# Side-chain swaps in a minibinder for an Albimonas thioesterase-like protein

The target is a thioesterase-like superfamily protein from Albimonas, possibly a single domain of it. Its site combines an arginine-rich helix with neighboring strands and loops that display tryptophans and other nonpolar side chains. The binder has 64 residues in three helices.

Target sequence: MYPVVRVMREMRRAGRLPALAPGETHVTRTRCWPQDLDTAWELNNGRSLTLFDMARMAVLRRCGVVELMKARGLSVAVAGSAVTYRKRVRLMDRIELHATIVGCDARFTYVDHVLYANGVPAHGLYARMALFDGSGIRPTAELFADRLEPGWRAPLPEPIAAWADSEAHRAWPPAAAAARAAA

Starting binder: MKEDIKRLKQFIKKIKNPKLKKLLKAYLKLLENYDKLSPKEKEEMKKVKEQISEVVYEYEEEME

This is the structural model for those sequences.
Amino acid sequence: MYPVVRVMREMRRAGRLPALAPGETHVTRTRCWPQDLDTAWELNNGRSLTLFDMARMAVLRRCGVVELMKARGLSVAVAGSAVTYRKRVRLMDRIELHATIVGCDARFTYVDHVLYANGVPAHGLYARMALFDGSGIRPTAELFADRLEPGWRAPLPEPIAAWADSEAHRAWPPAAAAARAAA
Amino acid sequence: MKEDIKRLKQFIKKIKNPKLKKLLKAYLKLLENYDKLSPKEKEEMKKVKEQISEVVYEYEEEME
């Protein structure tokens, strides 16, 4: 079940916190509750992404992106993500979700995330966000033209830039789907 | 699993919220007997987890 109430509470809390600039981190604290576990008795891989979404929306709010969306009638979507699961997160572990806007390319705004379980990094996530309206994805140079914080124009961190470059070369339709259709 | 039960017991001793404490105790009882749960008890476990989910945001707000 998507935790709408958890996300809405975190968004409200974020609205009471000081503004952040790109490169600065928002921290969301929660716990691995019984409903967050999968059949292997660890934090469900999909639930981890749902928890990251909560922290990501909060950092977008603290960086003024949610206000920008409301002012311009924009929607936001995750256009892609890359997740790593390095350690199990267990029942009742204390969770810190760290989310940081790390920059933009022409079309996307990038957020780096780490999930810490009892202070130990366990899951990581890169996400690219599209801001869009009826005319499509709005160019980030247009969206953030009047922002003074240099992080809106800084180069993406090398690992995220490499991931973004690899996504640009992803074939669509995938080779397997094209081969199946030709058979 | 044994460590998960131990961690849950320790947390239950610390919580101040009576509604969440009661639900976590109910969950613990089912968890301790998981290998022998009937289908009815597995359904009960699912319902208790849903109730915990509904309550946990109030608890986390109180701790913030």
């Amino acid at each position: 079940m998507y935790p709408v109430v958890r996300v809405m509470r975190e968004m409200r809390r974020a609205g009471r916190l000081p503004a952040l600039a790109p490169g600065e981190t928002h921290v969301t604290r929660t716990r691995c509750w019984p409903q967050d576990l999968d059949t292997a008795w660890e934090l469900n891989n999909g639930r981890s992404l749902t928890l990251f979404d909560m922290a990501r929306m909060a950092v977008l709010r603290r960086c003024g992106v949610v206000e920008l969306m409301k002012a311009r009638g924009l929607s936001v979507a995750v256009a892609g993500s890359a997740v790593t699961y390095r350690k199990r997160v267990r029942l009742m572990d204390r969770i810190e979700l760290h989310a940081t806007i790390v920059g933009c390319d022409a079309r996307f705004t990038y957020v780096d995330h780490v999930l810490y379980a009892n202070g130990v990094p366990a899951h990581g996530l890169y996400a690219r966000m599209a801001l869009f309206d009826g005319s499509g994805i709005r160019p980030t140079a247009e969206l953030f033209a009047d922002r003074l914080e240099p992080g809106w124009r800084a180069p993406l961190p090398e690992p995220i830039a490499a991931w973004a470059d690899s996504e640009a070369h992803r074939a669509w339709p995938p080779a397997a789907a094209a081969a199946r259709a030709a058979a | 699993m044994k460590e998960d039960i131990k961690r849950l017991k320790q947390f239950i001793k610390k919580i101040k919220n009576p509604k969440l404490k009661k639900l976590l105790k109910a969950y613990l009882k089912l968890l301790e007997n998981y290998d022998k749960l009937s289908p009815k008890e597995k359904e009960e476990m699912k319902k208790v987890k849903e109730q915990i989910s509904e309550v946990v945001y109030e608890y986390e707000e109180e701790m913030e």

All structures and binding effects here are computed rather than measured, so they may be mistaken. Each variant makes one swap in the working design, the best so far, and is compared with it.

## Q to D at position 10

What does an acid do here in the binder's first helix? Predicted binding stays about the same. Neither Q10 nor D10 makes steady contact with the target, so the new charge has no obvious partner. The working design keeps Q10.

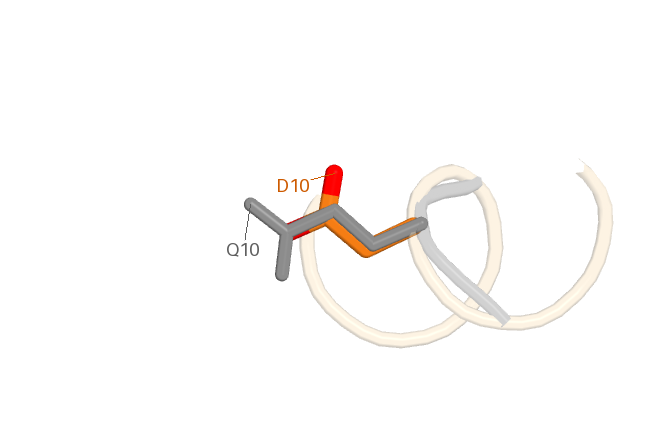
Q to D at binder position 10, with the old side chain gray, the new one orange and no target residue (blue in these close-ups) near enough to draw. Dashes in these pictures mark polar contacts in a single prediction; the discussion ignores those that don't recur across predictions.

## F to W at position 11

How does a larger ring fare in the first helix? The modelled interaction gets much weaker. The binder's F11 rests against target R31, W33 and M92, while W11 reaches only R31 and M92. Binder R7 also loses its hydrogen bond to the backbone of target L91. The bigger ring seems to fit this spot poorly, and F11 stays.

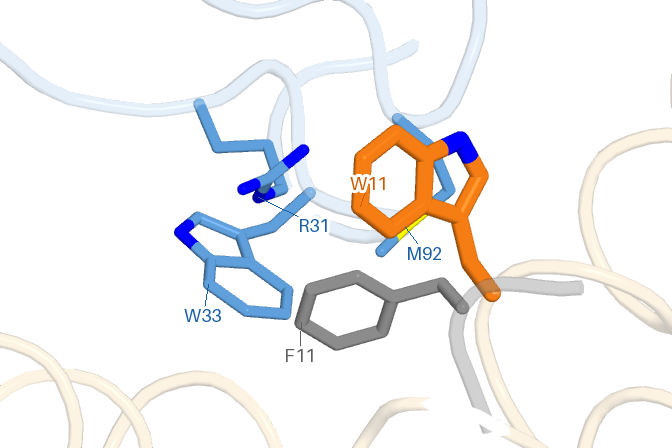
F to W at binder position 11, with target R31, W33 and M92.

## L to M at position 31

What comes of a more flexible side chain in the second helix? The variant is about level by the score. Binder L31 touches target W41, and M31 keeps that contact while also reaching target L91. Both suit a nonpolar patch, but the extra reach brings no clear gain, so L31 remains.

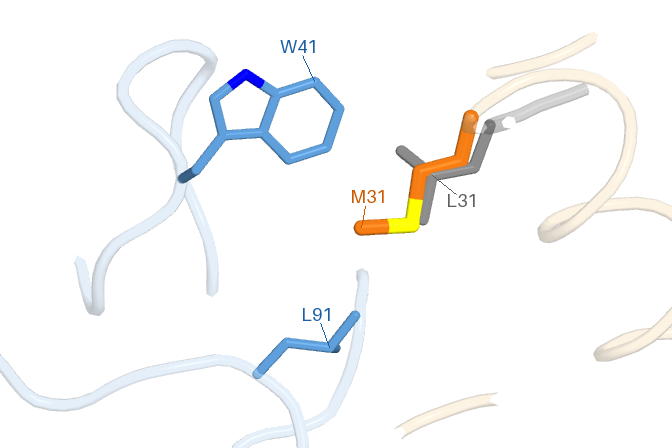
L to M at binder position 31, with target W41 and L91.

## V to T at position 56

Does a hydroxyl matter here in the third helix? Predicted binding hardly changes. Threonine is shaped like valine, and binder T56 lies against target W33 just as V56 does. It adds a hydrogen bond to target Q35, which may only repay the cost of taking the hydroxyl out of water. V56 is retained.

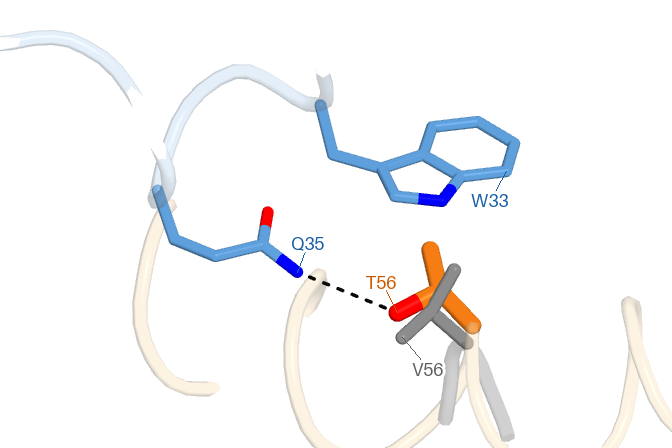
V to T at binder position 56, with target W33 and Q35.

## E to A at position 60

What happens when this third-helix glutamate is trimmed? The variant is far inferior by the score. Binder E60 nestles against target T30 and W33, hydrogen bonding to both and to the backbone of R31. A60 merely grazes target R9.

Elsewhere, binder Y57 picks up target P3, but binder Y59 loses target W33 and binder R7 loses its bond to the target's L91 backbone. The glutamate probably anchors the helix through bonds that a methyl group cannot make. E60 stays.

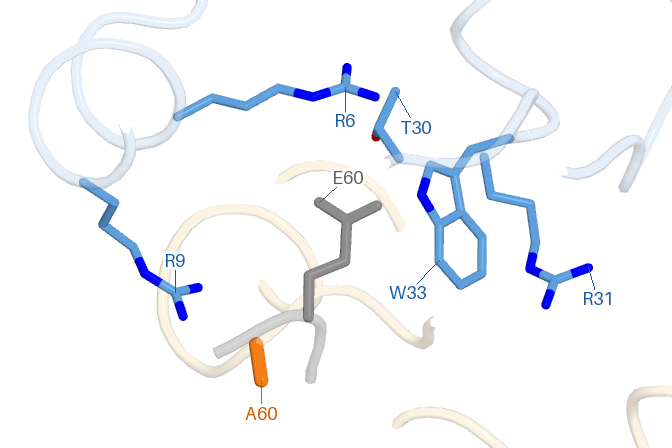
E to A at binder position 60, with target R6, R9, T30, R31 and W33.

## Y to R at position 34

Can arginine stand in for a ring in the loop after the second helix? The modelled interaction holds roughly steady. Binder Y34 and R34 both lean on target W41, plausibly because arginine's flat tip can also lie against a tryptophan. Binder D4 gains contact with target R90, to no evident benefit. The working design keeps Y34.

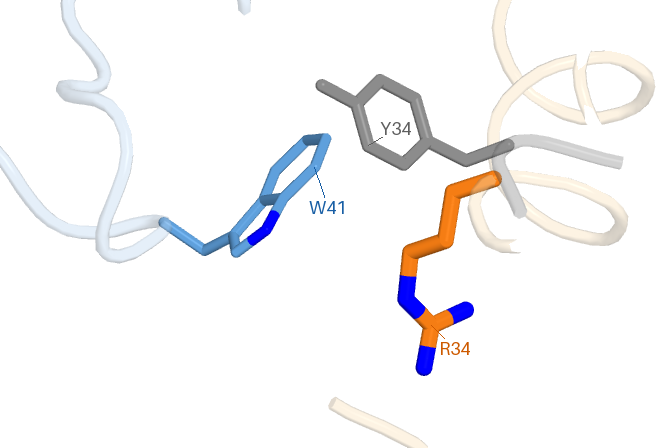
Y to R at binder position 34, with target W41.

## L to F at position 8

What does added bulk do at this first-helix position? Predicted binding is weaker. Binder F8 touches target L91 and M92, as L8 does, but binder D4 loses its contact with that same L91. The rigid ring may nudge the start of the helix out of place. L8 remains.

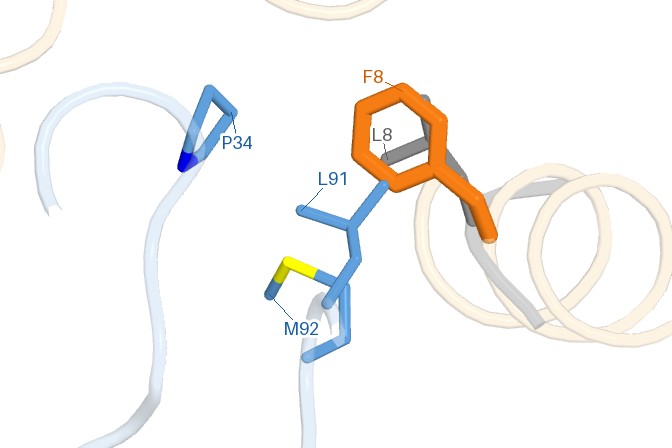
L to F at binder position 8, with target P34, L91 and M92.

## Y to S at position 27

How does a small polar residue do in the second helix? The modelled interaction gets far weaker. Binder Y27 sits against target P34, a favorable pairing of aromatic and proline rings. With S27 the binder cannot be placed reliably, so its contacts are unknown. The tyrosine may support the interface, the binder's own fold or both, and it stays.

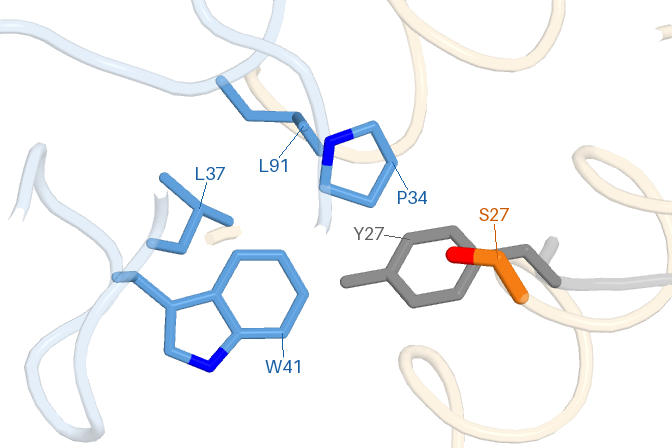
Y to S at binder position 27, with target P34, L37, W41 and L91.

## Y to K at position 59

What if this third-helix ring becomes a positively charged chain? The variant is inferior by the score. Binder Y59 lies on target W33, whereas K59 only brushes the like-charged target R9. Binder E60 loses its hydrogen bonds to target W33 and the R31 backbone, and binder L24 slips off target P34. The tyrosine appears to help seat its neighbors, and it is kept.

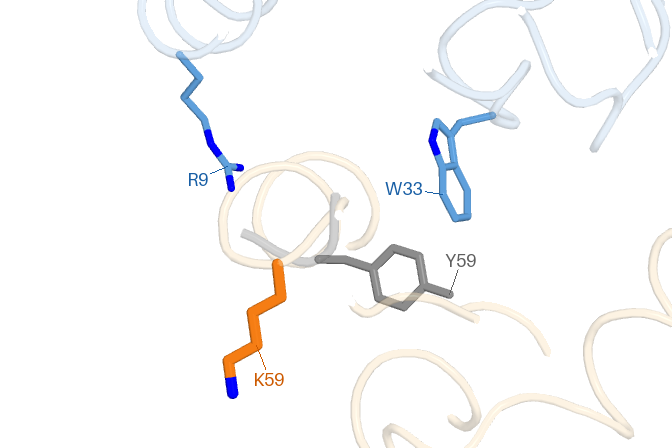
Y to K at binder position 59, with target R9 and W33.

## E to A at position 64

What follows from shortening the binder's C-terminal residue? Predicted binding is essentially unchanged. Binder E64 rests on target R13, which A64 scarcely reaches, while binder E60 gains a salt bridge to target R6. Either the changes offset each other or the terminal glutamate contributes little. E64 carries forward.

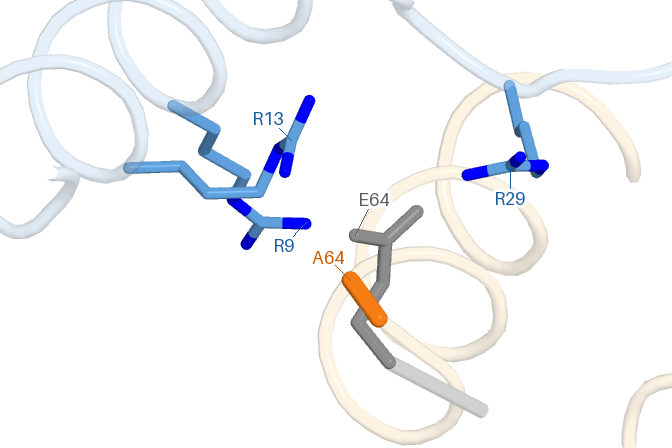
E to A at binder position 64, with target R9, R13 and R29.

## F to L at position 11

How does a smaller nonpolar side chain compare at this position? Predicted binding is much weaker. Like the tryptophan, binder L11 keeps target R31 and M92 but misses W33, and a new salt bridge from binder E60 to target R6 does not compensate. With larger and smaller replacements both losing W33, phenylalanine's particular shape seems to matter. F11 stays.

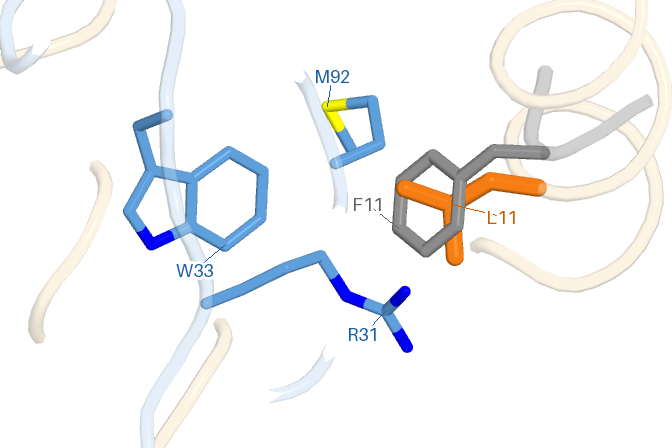
F to L at binder position 11, with target R31, W33 and M92.

## E to Q at position 64

What does an amide do in place of the terminal glutamate? The modelled interaction gets stronger. Binder Q64 keeps the contact with target R13 and adds a hydrogen bond to the backbone of target R29. Meanwhile, binder Y57 trades its contact with target V5 for a hydrogen bond to target R6.

Alanine makes no real difference here, so removing the charge is probably not enough. Glutamine's length and its ability to donate hydrogen bonds may be what helps. Q64 joins the working design.

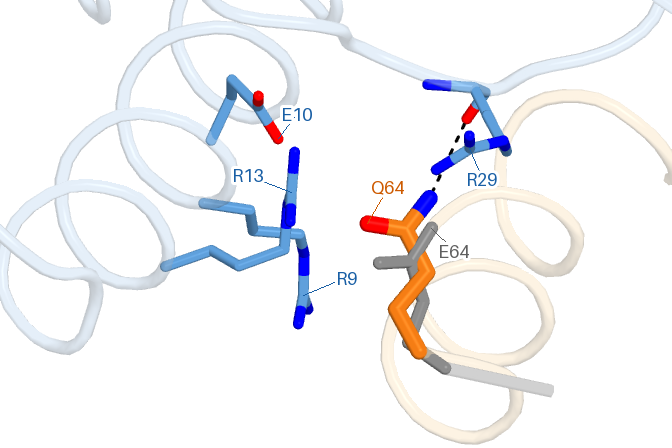
E to Q at binder position 64, with target R9, E10, R13 and R29.

## D to L at position 4

How does a nonpolar residue fare early in the first helix? This variant is inferior by the score. Binder D4 touches target L91, and L4 touches both L91 and W41. Far away, binder Y57 gives up its bond to target R6 and returns to V5. The added contact does not explain the result, though an acid may suit the nearby target R90 better. D4 is retained.

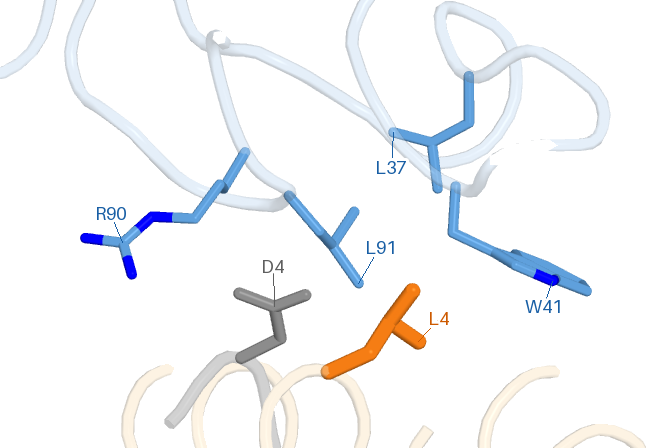
D to L at binder position 4, with target L37, W41, R90 and L91.

## Y to F at position 59

What happens when this tyrosine loses only its hydroxyl? Predicted binding is weaker. Binder F59 meets target W33 as Y59 does, while binder Y57 again shifts from its bond with target R6 to contact with V5. The hydroxyl has no steady bond to the target, so the contacts leave its role unclear. Y59 stays.

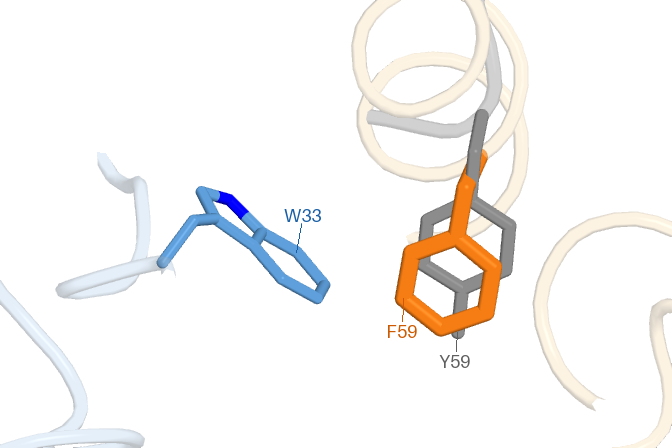
Y to F at binder position 59, with target W33.

## Y to P at position 57

What does proline do within the third helix? The variant is superior by the score. Binder Y57 touches and hydrogen bonds to target R6. P57 gives up the bond but fits against both target V5 and R6. Proline usually disrupts helices, yet here its compact ring, or a bend it introduces, may let the helix settle against the target. P57 enters the working design.

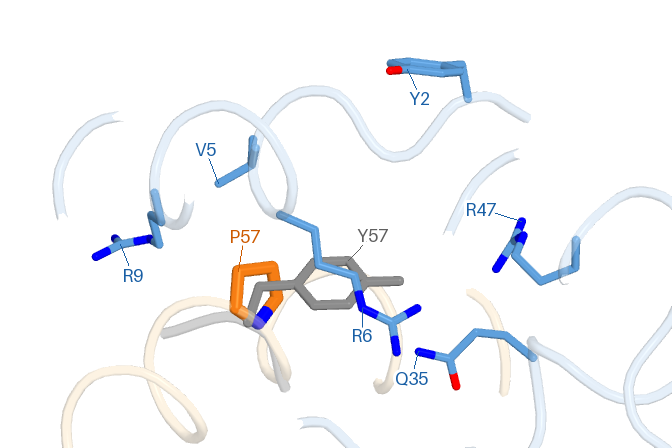
Y to P at binder position 57, with target Y2, V5, R6, R9, Q35 and R47.

## The resulting design

The best design carries E to Q at position 64 and Y to P at position 57. Its predicted binding is far stronger than the starting binder's, and its interface is modelled with confidence.

Final binder: MKEDIKRLKQFIKKIKNPKLKKLLKAYLKLLENYDKLSPKEKEEMKKVKEQISEVVPEYEEEMQ

In this model, binder D4, E60 and E61 form salt bridges with target R90, R6 and R9, respectively. Binder Q64 still touches target R13, but its bond to the target's R29 backbone is absent, so that bond is an uncertain explanation for the glutamine's advantage.

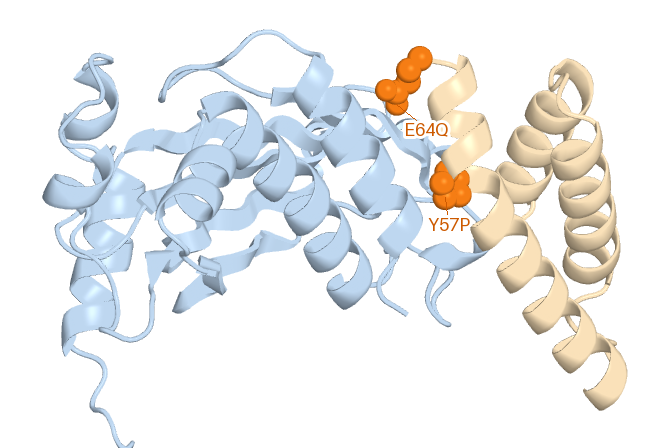
The final complex, with the target pale blue, the binder pale orange and the side chains that differ from the start as orange spheres.

## What this target wants

The predictions favor a binder that closely surrounds target W33 and P34. On the binder, that means phenylalanine at 11, tyrosines at 27 and 59, and glutamate at 60 to hydrogen bond with target T30, R31 and W33. Leucine at 8 and aspartate at 4 suit the area around target L91, while proline at 57 and glutamine at 64 are favored along the target's arginine-rich helix.

Binder positions 10, 31, 34 and 56 tolerate the swaps tried. The predictions argue against resizing binder F11, trimming Y27 or E60, replacing Y59 with lysine or phenylalanine, and adding nonpolar bulk at 4 or 8. An extra contact alone is no assurance of stronger predicted binding.